# Changing a minibinder against a DUF3310 domain-containing protein

Our target is a DUF3310 domain-containing protein: MNYSMNGTEQENALMPKDNVNHPDHYTQGGVECIDAITAATVNKTGIEAVCVANVIKYLWRYELKNGEEDVRKAQWYLNRLVAELEKQHESGN

We start from this minibinder: MSKKEKIKAAMKFFAEELNETAKSLYEKGLLKKKLEIKDTENVTIDDLESAYLSIQKELYEGGYIKEFDEIEDKYMDKLIEIYKELNQ

Backbone model:
């Protein structure tokens, strides 16, 4: 079975995943979003960890939820993360 | 009301909502300390960000992932809107 036949026809026929509102937006490829977040933040604390967690949350789910709006939310947290890292760098002085 | 005054009112309202949320979470035992913005009338964007992220930090570090996610969904649009208005 080739890729385009199975993926394309099923995705098009089931395009209204958002109408179902099922929990797949947090489960991708057999991995729960929270497990990915936990792994990415295992060595992080404070505001850095919060920002990374929310970046992952929004990038994980945006196609199944609010699309571009969720990507913009991830962008906000990424910018906040940059600011936090810059603050930590300055406080080393 | 001018744009500046509307933004100030929105920031005050958001600070008051954050205070109510923090109080509720503290009473439930999900926060280790009572987090409160004392001067909501003269609140800054830095005050709002710090309070919001402090709540998020405690929920995440405490393992209260459901509440972490719910609070984020509740307030993220408000925080971003305030930030965008202040940078215009």
């Amino acid at each position: 079975m080739n890729y385009s036949m199975n993926g394309t026809e099923q995705e098009n026929a089931l395009m209204p995943k958002d109408n179902v509102n099922h929990p797949d937006h947090y489960t991708q490829g057999g991995v729960e979003c929270i497990d990915a977040i936990t792994a990415a933040t295992v060595n992080k604390t404070g505001i850095e960890a919060v920002c990374v967690a929310n970046v992952i949350k929004y990038l994980w789910r945006y196609e199944l939820k609010n699309g571009e709006e969720d990507v913009r939310k991830a962008q906000w947290y990424l910018n906040r993360l940059v600011a936090e890292l810059e603050k930590q760098h300055e406080s080393g002085n | 009301m001018s744009k500046k005054e509307k933004i100030k009112a929105a920031m005050k309202f958001f600070a008051e909502e954050l205070n109510e949320t923090a109080k509720s979470l503290y009473e439930k035992g999900l926060l280790k300390k009572k987090l409160e913005i004392k001067d909501t009338e003269n609140v800054t964007i830095d005050d709002l960000e710090s309070a919001y992220l402090s709540i998020q930090k405690e929920l995440y570090e405490g393992g209260y992932i459901k509440e972490f996610d719910e609070i984020e969904d509740k307030y993220m649009d408000k925080l971003i809107e305030i930030y965008k208005e202040l940078n215009q």

Every structure and outcome here is computed rather than measured.

## Design 1: p.Lys57Ala and p.Tyr60Asn

With p.Lys57Ala and p.Tyr60Asn applied, predicted binding is maintained. In binder helix 2, Ala57 rests against target Gly46, as lysine does. Asn60 only grazes target Ala49, giving up tyrosine's packing against target Ile37, Thr41 and Ala53 and its hydrogen bond to Thr41. So the ring looks dispensable, but our starting design remains the incumbent, the best so far.

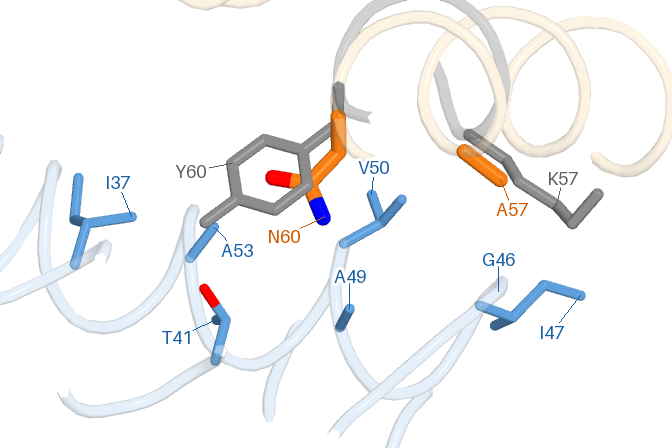
Here are p.Tyr60Asn and p.Lys57Ala near target Ile37, Thr41, Gly46 and Ala49, with old side chains gray, new ones orange and target residues blue. Throughout, dashed lines are the polar contacts of just the one model drawn; the discussion ignores those that don't recur across predictions.

## Design 2: p.Leu53Asp, p.Lys57Ser and p.Leu79Tyr

The variant with p.Leu53Asp, p.Lys57Ser and p.Leu79Tyr shows a computed loss in affinity, so we leave it. In the incumbent, Leu53 touches target Ile47 and Arg80, Lys57 meets target Gly46, and Leu79 meets target Trp76. The variant cannot be placed reliably. A charge beside nonpolar Ile47 may be costly, but we cannot separate the changes.

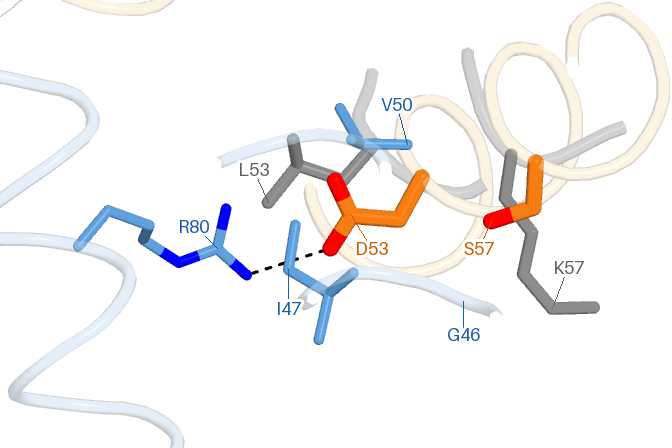
We see p.Leu53Asp and p.Lys57Ser near target Gly46, Ile47 and Arg80.

## Design 3: p.Met76Ile

In the p.Met76Ile variant, the modelled interaction is strengthened. From binder helix 3, either side chain nestles against target Lys73, Trp76 and Tyr77, and binder Glu49 now adds packing against target Arg80. Perhaps branched, less flexible isoleucine pays less to settle into this aromatic patch. We carry it forward.

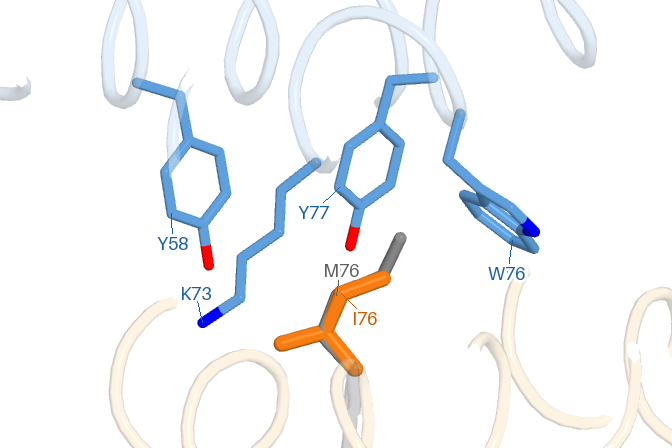
This is p.Met76Ile among target Lys73, Trp76 and Tyr77.

## Design 4: p.Tyr83Leu

After p.Tyr83Leu, the binder is expected to hold on about as tightly as the incumbent. Tyrosine, in helix 3, just brushes target Arg80, whereas leucine lies against target Trp76. Binder Glu49 and Leu53 also gain contacts with that tryptophan, while Glu49 loses packing against Arg80. The exchange appears even, and Tyr83 stays.

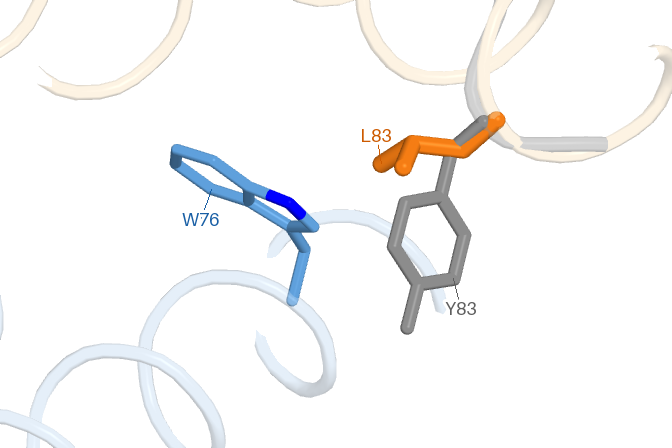
We see p.Tyr83Leu beside target Trp76, with the old binder overlaid on the new pose.

## Design 5: p.Glu49Trp, p.Phe68Tyr and p.Tyr83Trp

With p.Glu49Trp, p.Phe68Tyr and p.Tyr83Trp applied, predicted binding is sharply reduced. The incumbent's Glu49 touches target Trp76 and forms a salt bridge with target Arg80, while its Phe68 meets target Val50 and Asn54. No dependable pose emerges for the variant. Tryptophan cannot replace that bridge, and three larger side chains may crowd the interface. We keep none.

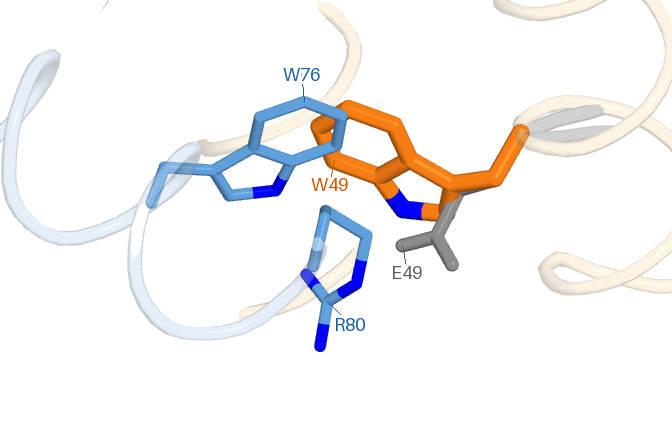
Here is p.Glu49Trp near target Trp76 and Arg80, with the variant overlaid on the earlier pose.

## Design 6: p.Phe68Ser and p.Ile76Tyr

The p.Phe68Ser and p.Ile76Tyr variant, modelled against the target, shows a large loss in affinity. Its placement is uncertain, so we reason from the incumbent, which stays. Serine removes the ring facing target Val50 and Asn54, and tyrosine may be too bulky for isoleucine's place against target Lys73, Trp76 and Tyr77.

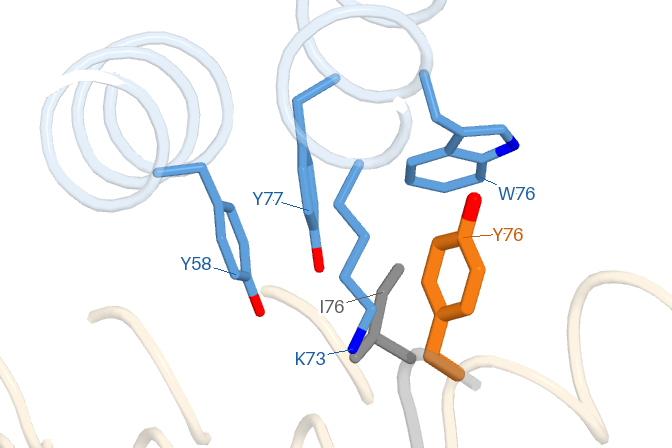
This is p.Ile76Tyr among target Lys73, Trp76 and Tyr77.

## Design 7: p.Asp73Glu

In the p.Asp73Glu variant, the predicted interaction is strengthened. The incumbent's aspartate, in helix 3, forms a salt bridge with target Lys57; glutamate reaches both that lysine and target Arg61. Its extra methylene plausibly positions the same charge more comfortably. This becomes our incumbent.

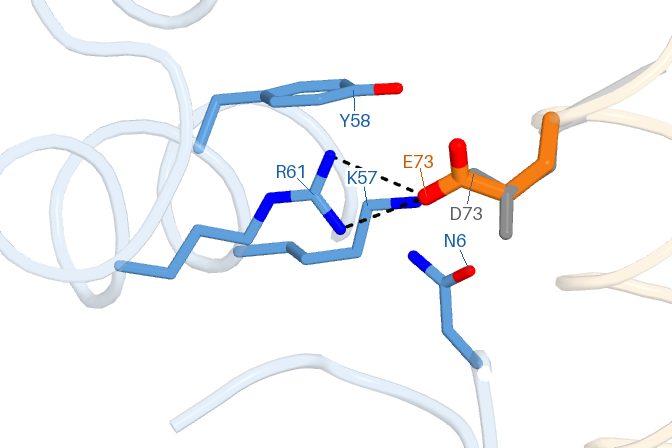
We see p.Asp73Glu near target Lys57 and Arg61, with the old binder overlaid on the new pose.

## Design 8: p.Ile65Lys

After p.Ile65Lys, the binder is predicted to hold on far more loosely than the incumbent. Isoleucine, in helix 3, sits against target Tyr3 and Leu14, while lysine lies against target Ile34. These hydrophobic neighbours offer no countercharge, which probably makes lysine expensive to accommodate. We keep isoleucine.

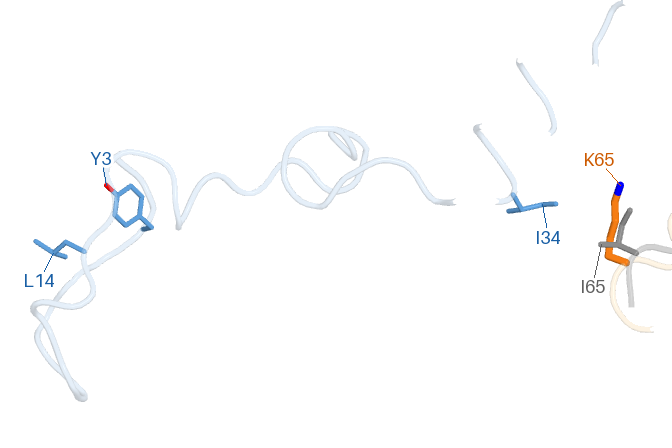
Here is p.Ile65Lys with target Tyr3, Leu14 and Ile34.

## Design 9: p.Met11Ile

With p.Met11Ile applied, binding is expected to be maintained. This position is in binder helix 1, where neither side chain makes lasting contact with the target, so the tie makes sense. Methionine stays.

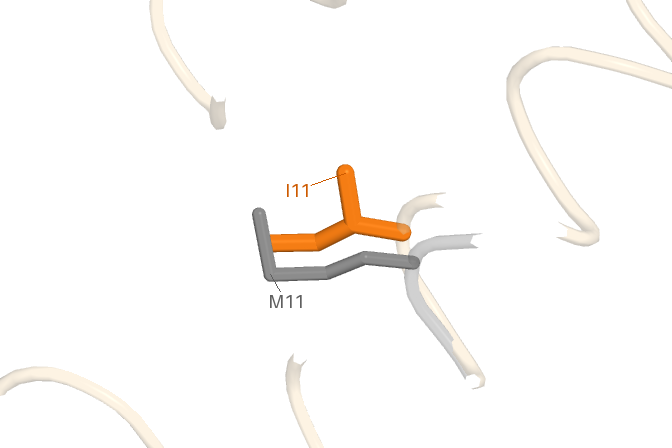
This is p.Met11Ile, with no target residue near enough to draw.

## Design 10: p.Leu53Trp, p.Ile65Phe and p.Ile80Tyr

The variant combining p.Leu53Trp, p.Ile65Phe and p.Ile80Tyr shows a large computed loss in affinity. In the incumbent, Leu53 meets target Ile47, Ile65 meets target Tyr3 and Leu14, and Ile80 meets target Lys73 and Trp76. Aromatic rings may overfill these sites, though without a trustworthy pose we cannot say which. The incumbent stands.

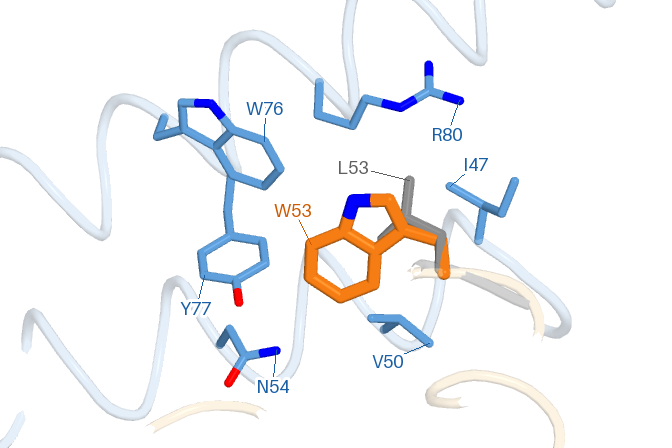
We see p.Leu53Trp near target Ile47, Trp76 and Arg80, with the variant overlaid on the earlier pose.

## Design 11: p.Lys57Ala and p.Tyr60Leu

In the p.Lys57Ala and p.Tyr60Leu variant, the modelled interaction is strengthened, and we keep both changes. Binder Ala57 still touches target Gly46. Leu60 fits against target Ala49 and Val50, giving up tyrosine's contacts with target Ile37 and Ala53 and its hydrogen bond to target Thr41. Remember that the same alanine with Asn60 only ties. That suggests this patch prefers a nonpolar side chain, although the incumbent has also changed in between.

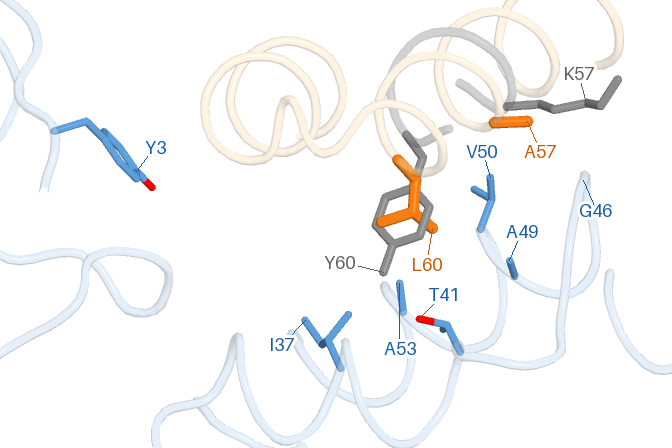
Here are p.Tyr60Leu and p.Lys57Ala near target Gly46, Ala49 and Val50.

## Design 12: p.Glu73Asp

After p.Glu73Asp, the binder is expected to hold on more loosely than the incumbent. Both acids bridge to target Lys57 and Arg61 here, so those pairings do not explain the loss. Elsewhere, binder Glu49 leaves target Trp76 and binder Leu60 gains target Ala53. Glutamate, perhaps with better geometry, stays.

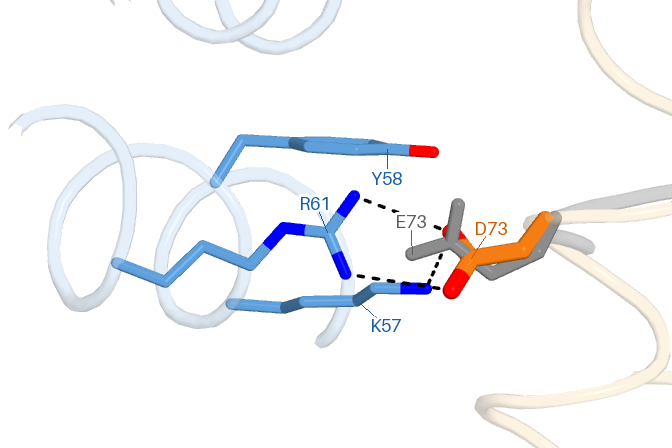
This is p.Glu73Asp beside target Lys57, Tyr58 and Arg61.

## Design 13: p.Asp69Tyr and p.Glu70Val

With p.Asp69Tyr and p.Glu70Val applied, predicted binding is maintained. In helix 3, aspartate touches target Leu14 and pairs with target Lys57; tyrosine instead lies against that lysine and target Ile37. Packing may compensate for the lost salt bridge. Neither residue at binder position 70 engages the target consistently. We keep the incumbent.

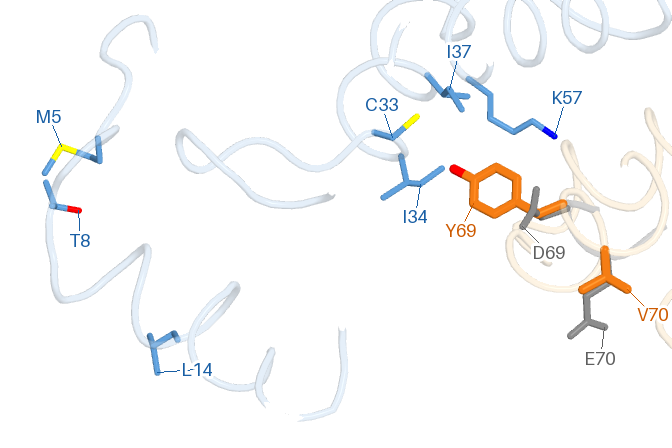
We see p.Asp69Tyr and p.Glu70Val with target Leu14, Ile37 and Lys57.

## Design 14: p.Leu53Val and p.Asp77Met

The p.Leu53Val and p.Asp77Met variant, modelled against the target, shows essentially no change in affinity. The shorter valine keeps target Ile47 but loses target Arg80. Methionine trades a salt bridge to target Lys73 for packing, and removes a negative charge near target Glu69. Other contacts shift too, and gains may cancel losses. Neither change goes forward.

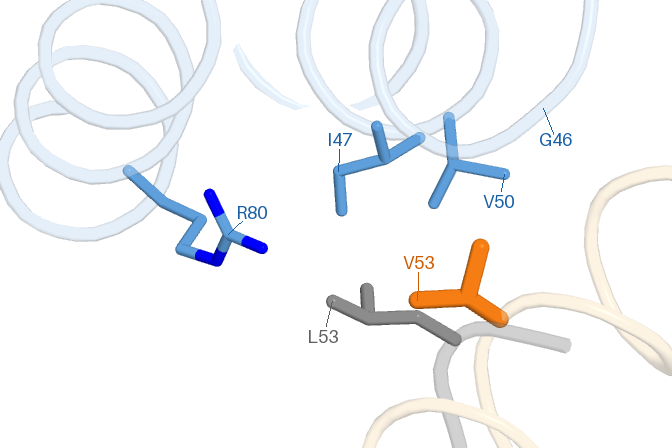
Here is p.Leu53Val near target Ile47, Val50 and Arg80.

## Design 15: p.Glu49Gln and p.Ile80Gln

In the p.Glu49Gln and p.Ile80Gln variant, the predicted interaction is weakened. Both positions still touch target Trp76, but neutral Gln49 loses the salt bridge to target Arg80. Binder Gln80 adds contact with target Lys73 and a hydrogen bond to the backbone of target Arg72. These apparently cannot repay the lost charge or hydrophobicity, so the incumbent stays.

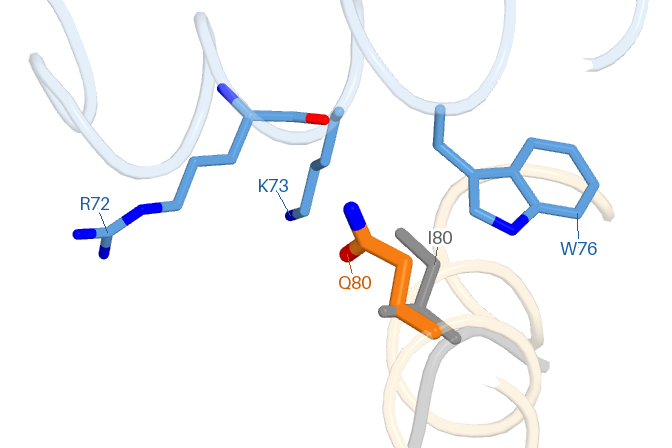
This is p.Ile80Gln beside target Arg72, Lys73 and Trp76.

## Design 16: p.Phe68Trp, p.Glu72Ile and p.Glu73Asp

After p.Phe68Trp, p.Glu72Ile and p.Glu73Asp, the binder is predicted to hold on far more loosely than the incumbent. Look at binder Glu72: it bridges to target Lys57 and hydrogen-bonds to target Tyr58 and Tyr77. Isoleucine can do neither. Binder Trp68 trades target Val50 for Ile37 and Lys57, while binder Asp73, already unfavorable alone, loses target Arg61. The broken polar network is a likely contributor, though not an isolated one. We discard all three.

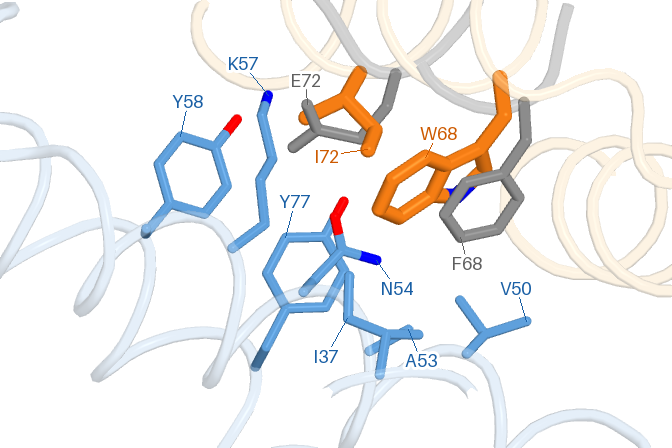
We see p.Phe68Trp and p.Glu72Ile near target Asn54, Lys57, Tyr58 and Tyr77.

## Design 17: p.Tyr52Trp, p.Asp69Trp and p.Leu79Ile

With p.Tyr52Trp, p.Asp69Trp and p.Leu79Ile applied, predicted binding is enhanced. Binder Trp52 exchanges a hydrogen bond to target Tyr77 for packing against target Trp76, which binder Ile79 touches as leucine does. Binder Trp69 lies against target Lys57, replacing a salt bridge. Binder Gln56 gains a hydrogen bond to target Asn54, while binder Phe68 loses target Val50 and Asn54. The broad rings may bury more surface, but credit belongs to the set, which we adopt.

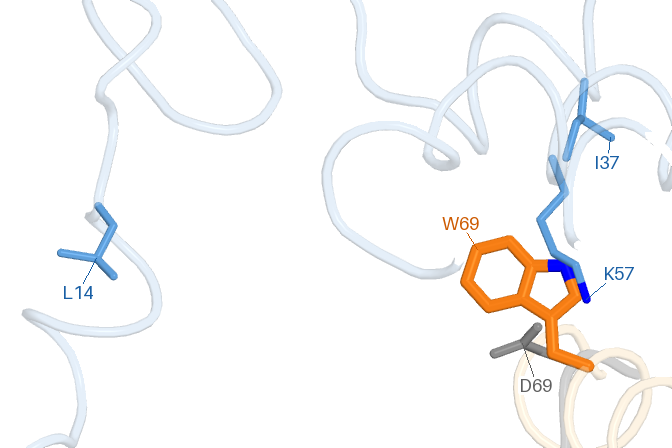
Here is p.Asp69Trp with target Leu14, Ile37 and Lys57.

## Design 18: p.Ile80Ser

Variant p.Ile80Ser shows a computed loss in affinity. Isoleucine reaches target Trp76 from helix 3, but small, polar serine finds no stable partner. Binder Ile76 also loses that tryptophan, although binder Trp69 gains target Ile34. Uncovering the target's ring probably accounts for the loss, and we keep Ile80.

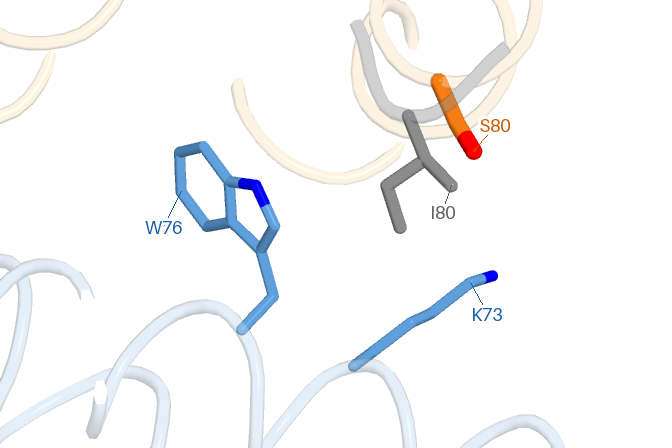
This is p.Ile80Ser beside target Lys73 and Trp76.

## What the predictions favor

Our best design overall carries p.Tyr52Trp, p.Lys57Ala, p.Tyr60Leu, p.Asp69Trp, p.Asp73Glu, p.Met76Ile and p.Leu79Ile. Its interface is modelled with confidence, and its predicted binding is far better than the starting design's.

Here is its sequence: MSKKEKIKAAMKFFAEELNETAKSLYEKGLLKKKLEIKDTENVTIDDLESAWLSIQAELLEGGYIKEFWEIEEKYIDKIIEIYKELNQ

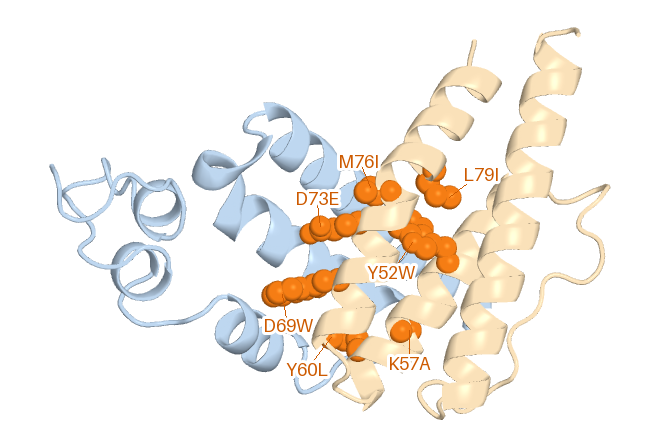
The whole final complex shows the target in pale blue and the binder in pale orange, with side chains that differ from the start as orange spheres.

So what does this target want? First, the predictions favor hydrophobic cover around target Trp76, supplied by binder Trp52, Ile76, Ile79, Ile80 and Tyr83. The clearest evidence is for isoleucine at 76 and 80.

Second, they favor well-placed acids: binder Glu73 reaching target Lys57 and Arg61 and, judging from combined changes, binder Glu72 among target Lys57, Tyr58 and Tyr77, and binder Glu49 beside target Arg80. Not every salt bridge is needed, since binder position 69 accepts an aromatic ring.

Third, they favor medium-sized nonpolar side chains: binder Leu53 against target Ile47, binder Leu60 against target Ala49 and Val50, and binder Ile65 against target Ile34.

On the binder, the predictions argue against lysine at 65, aspartate at 73 and serine at 80. More tentatively, they disfavor removing the acids at 49 and 72, putting a charge at 53, replacing Phe68, or forcing large rings into 53, 65, 76 and 80.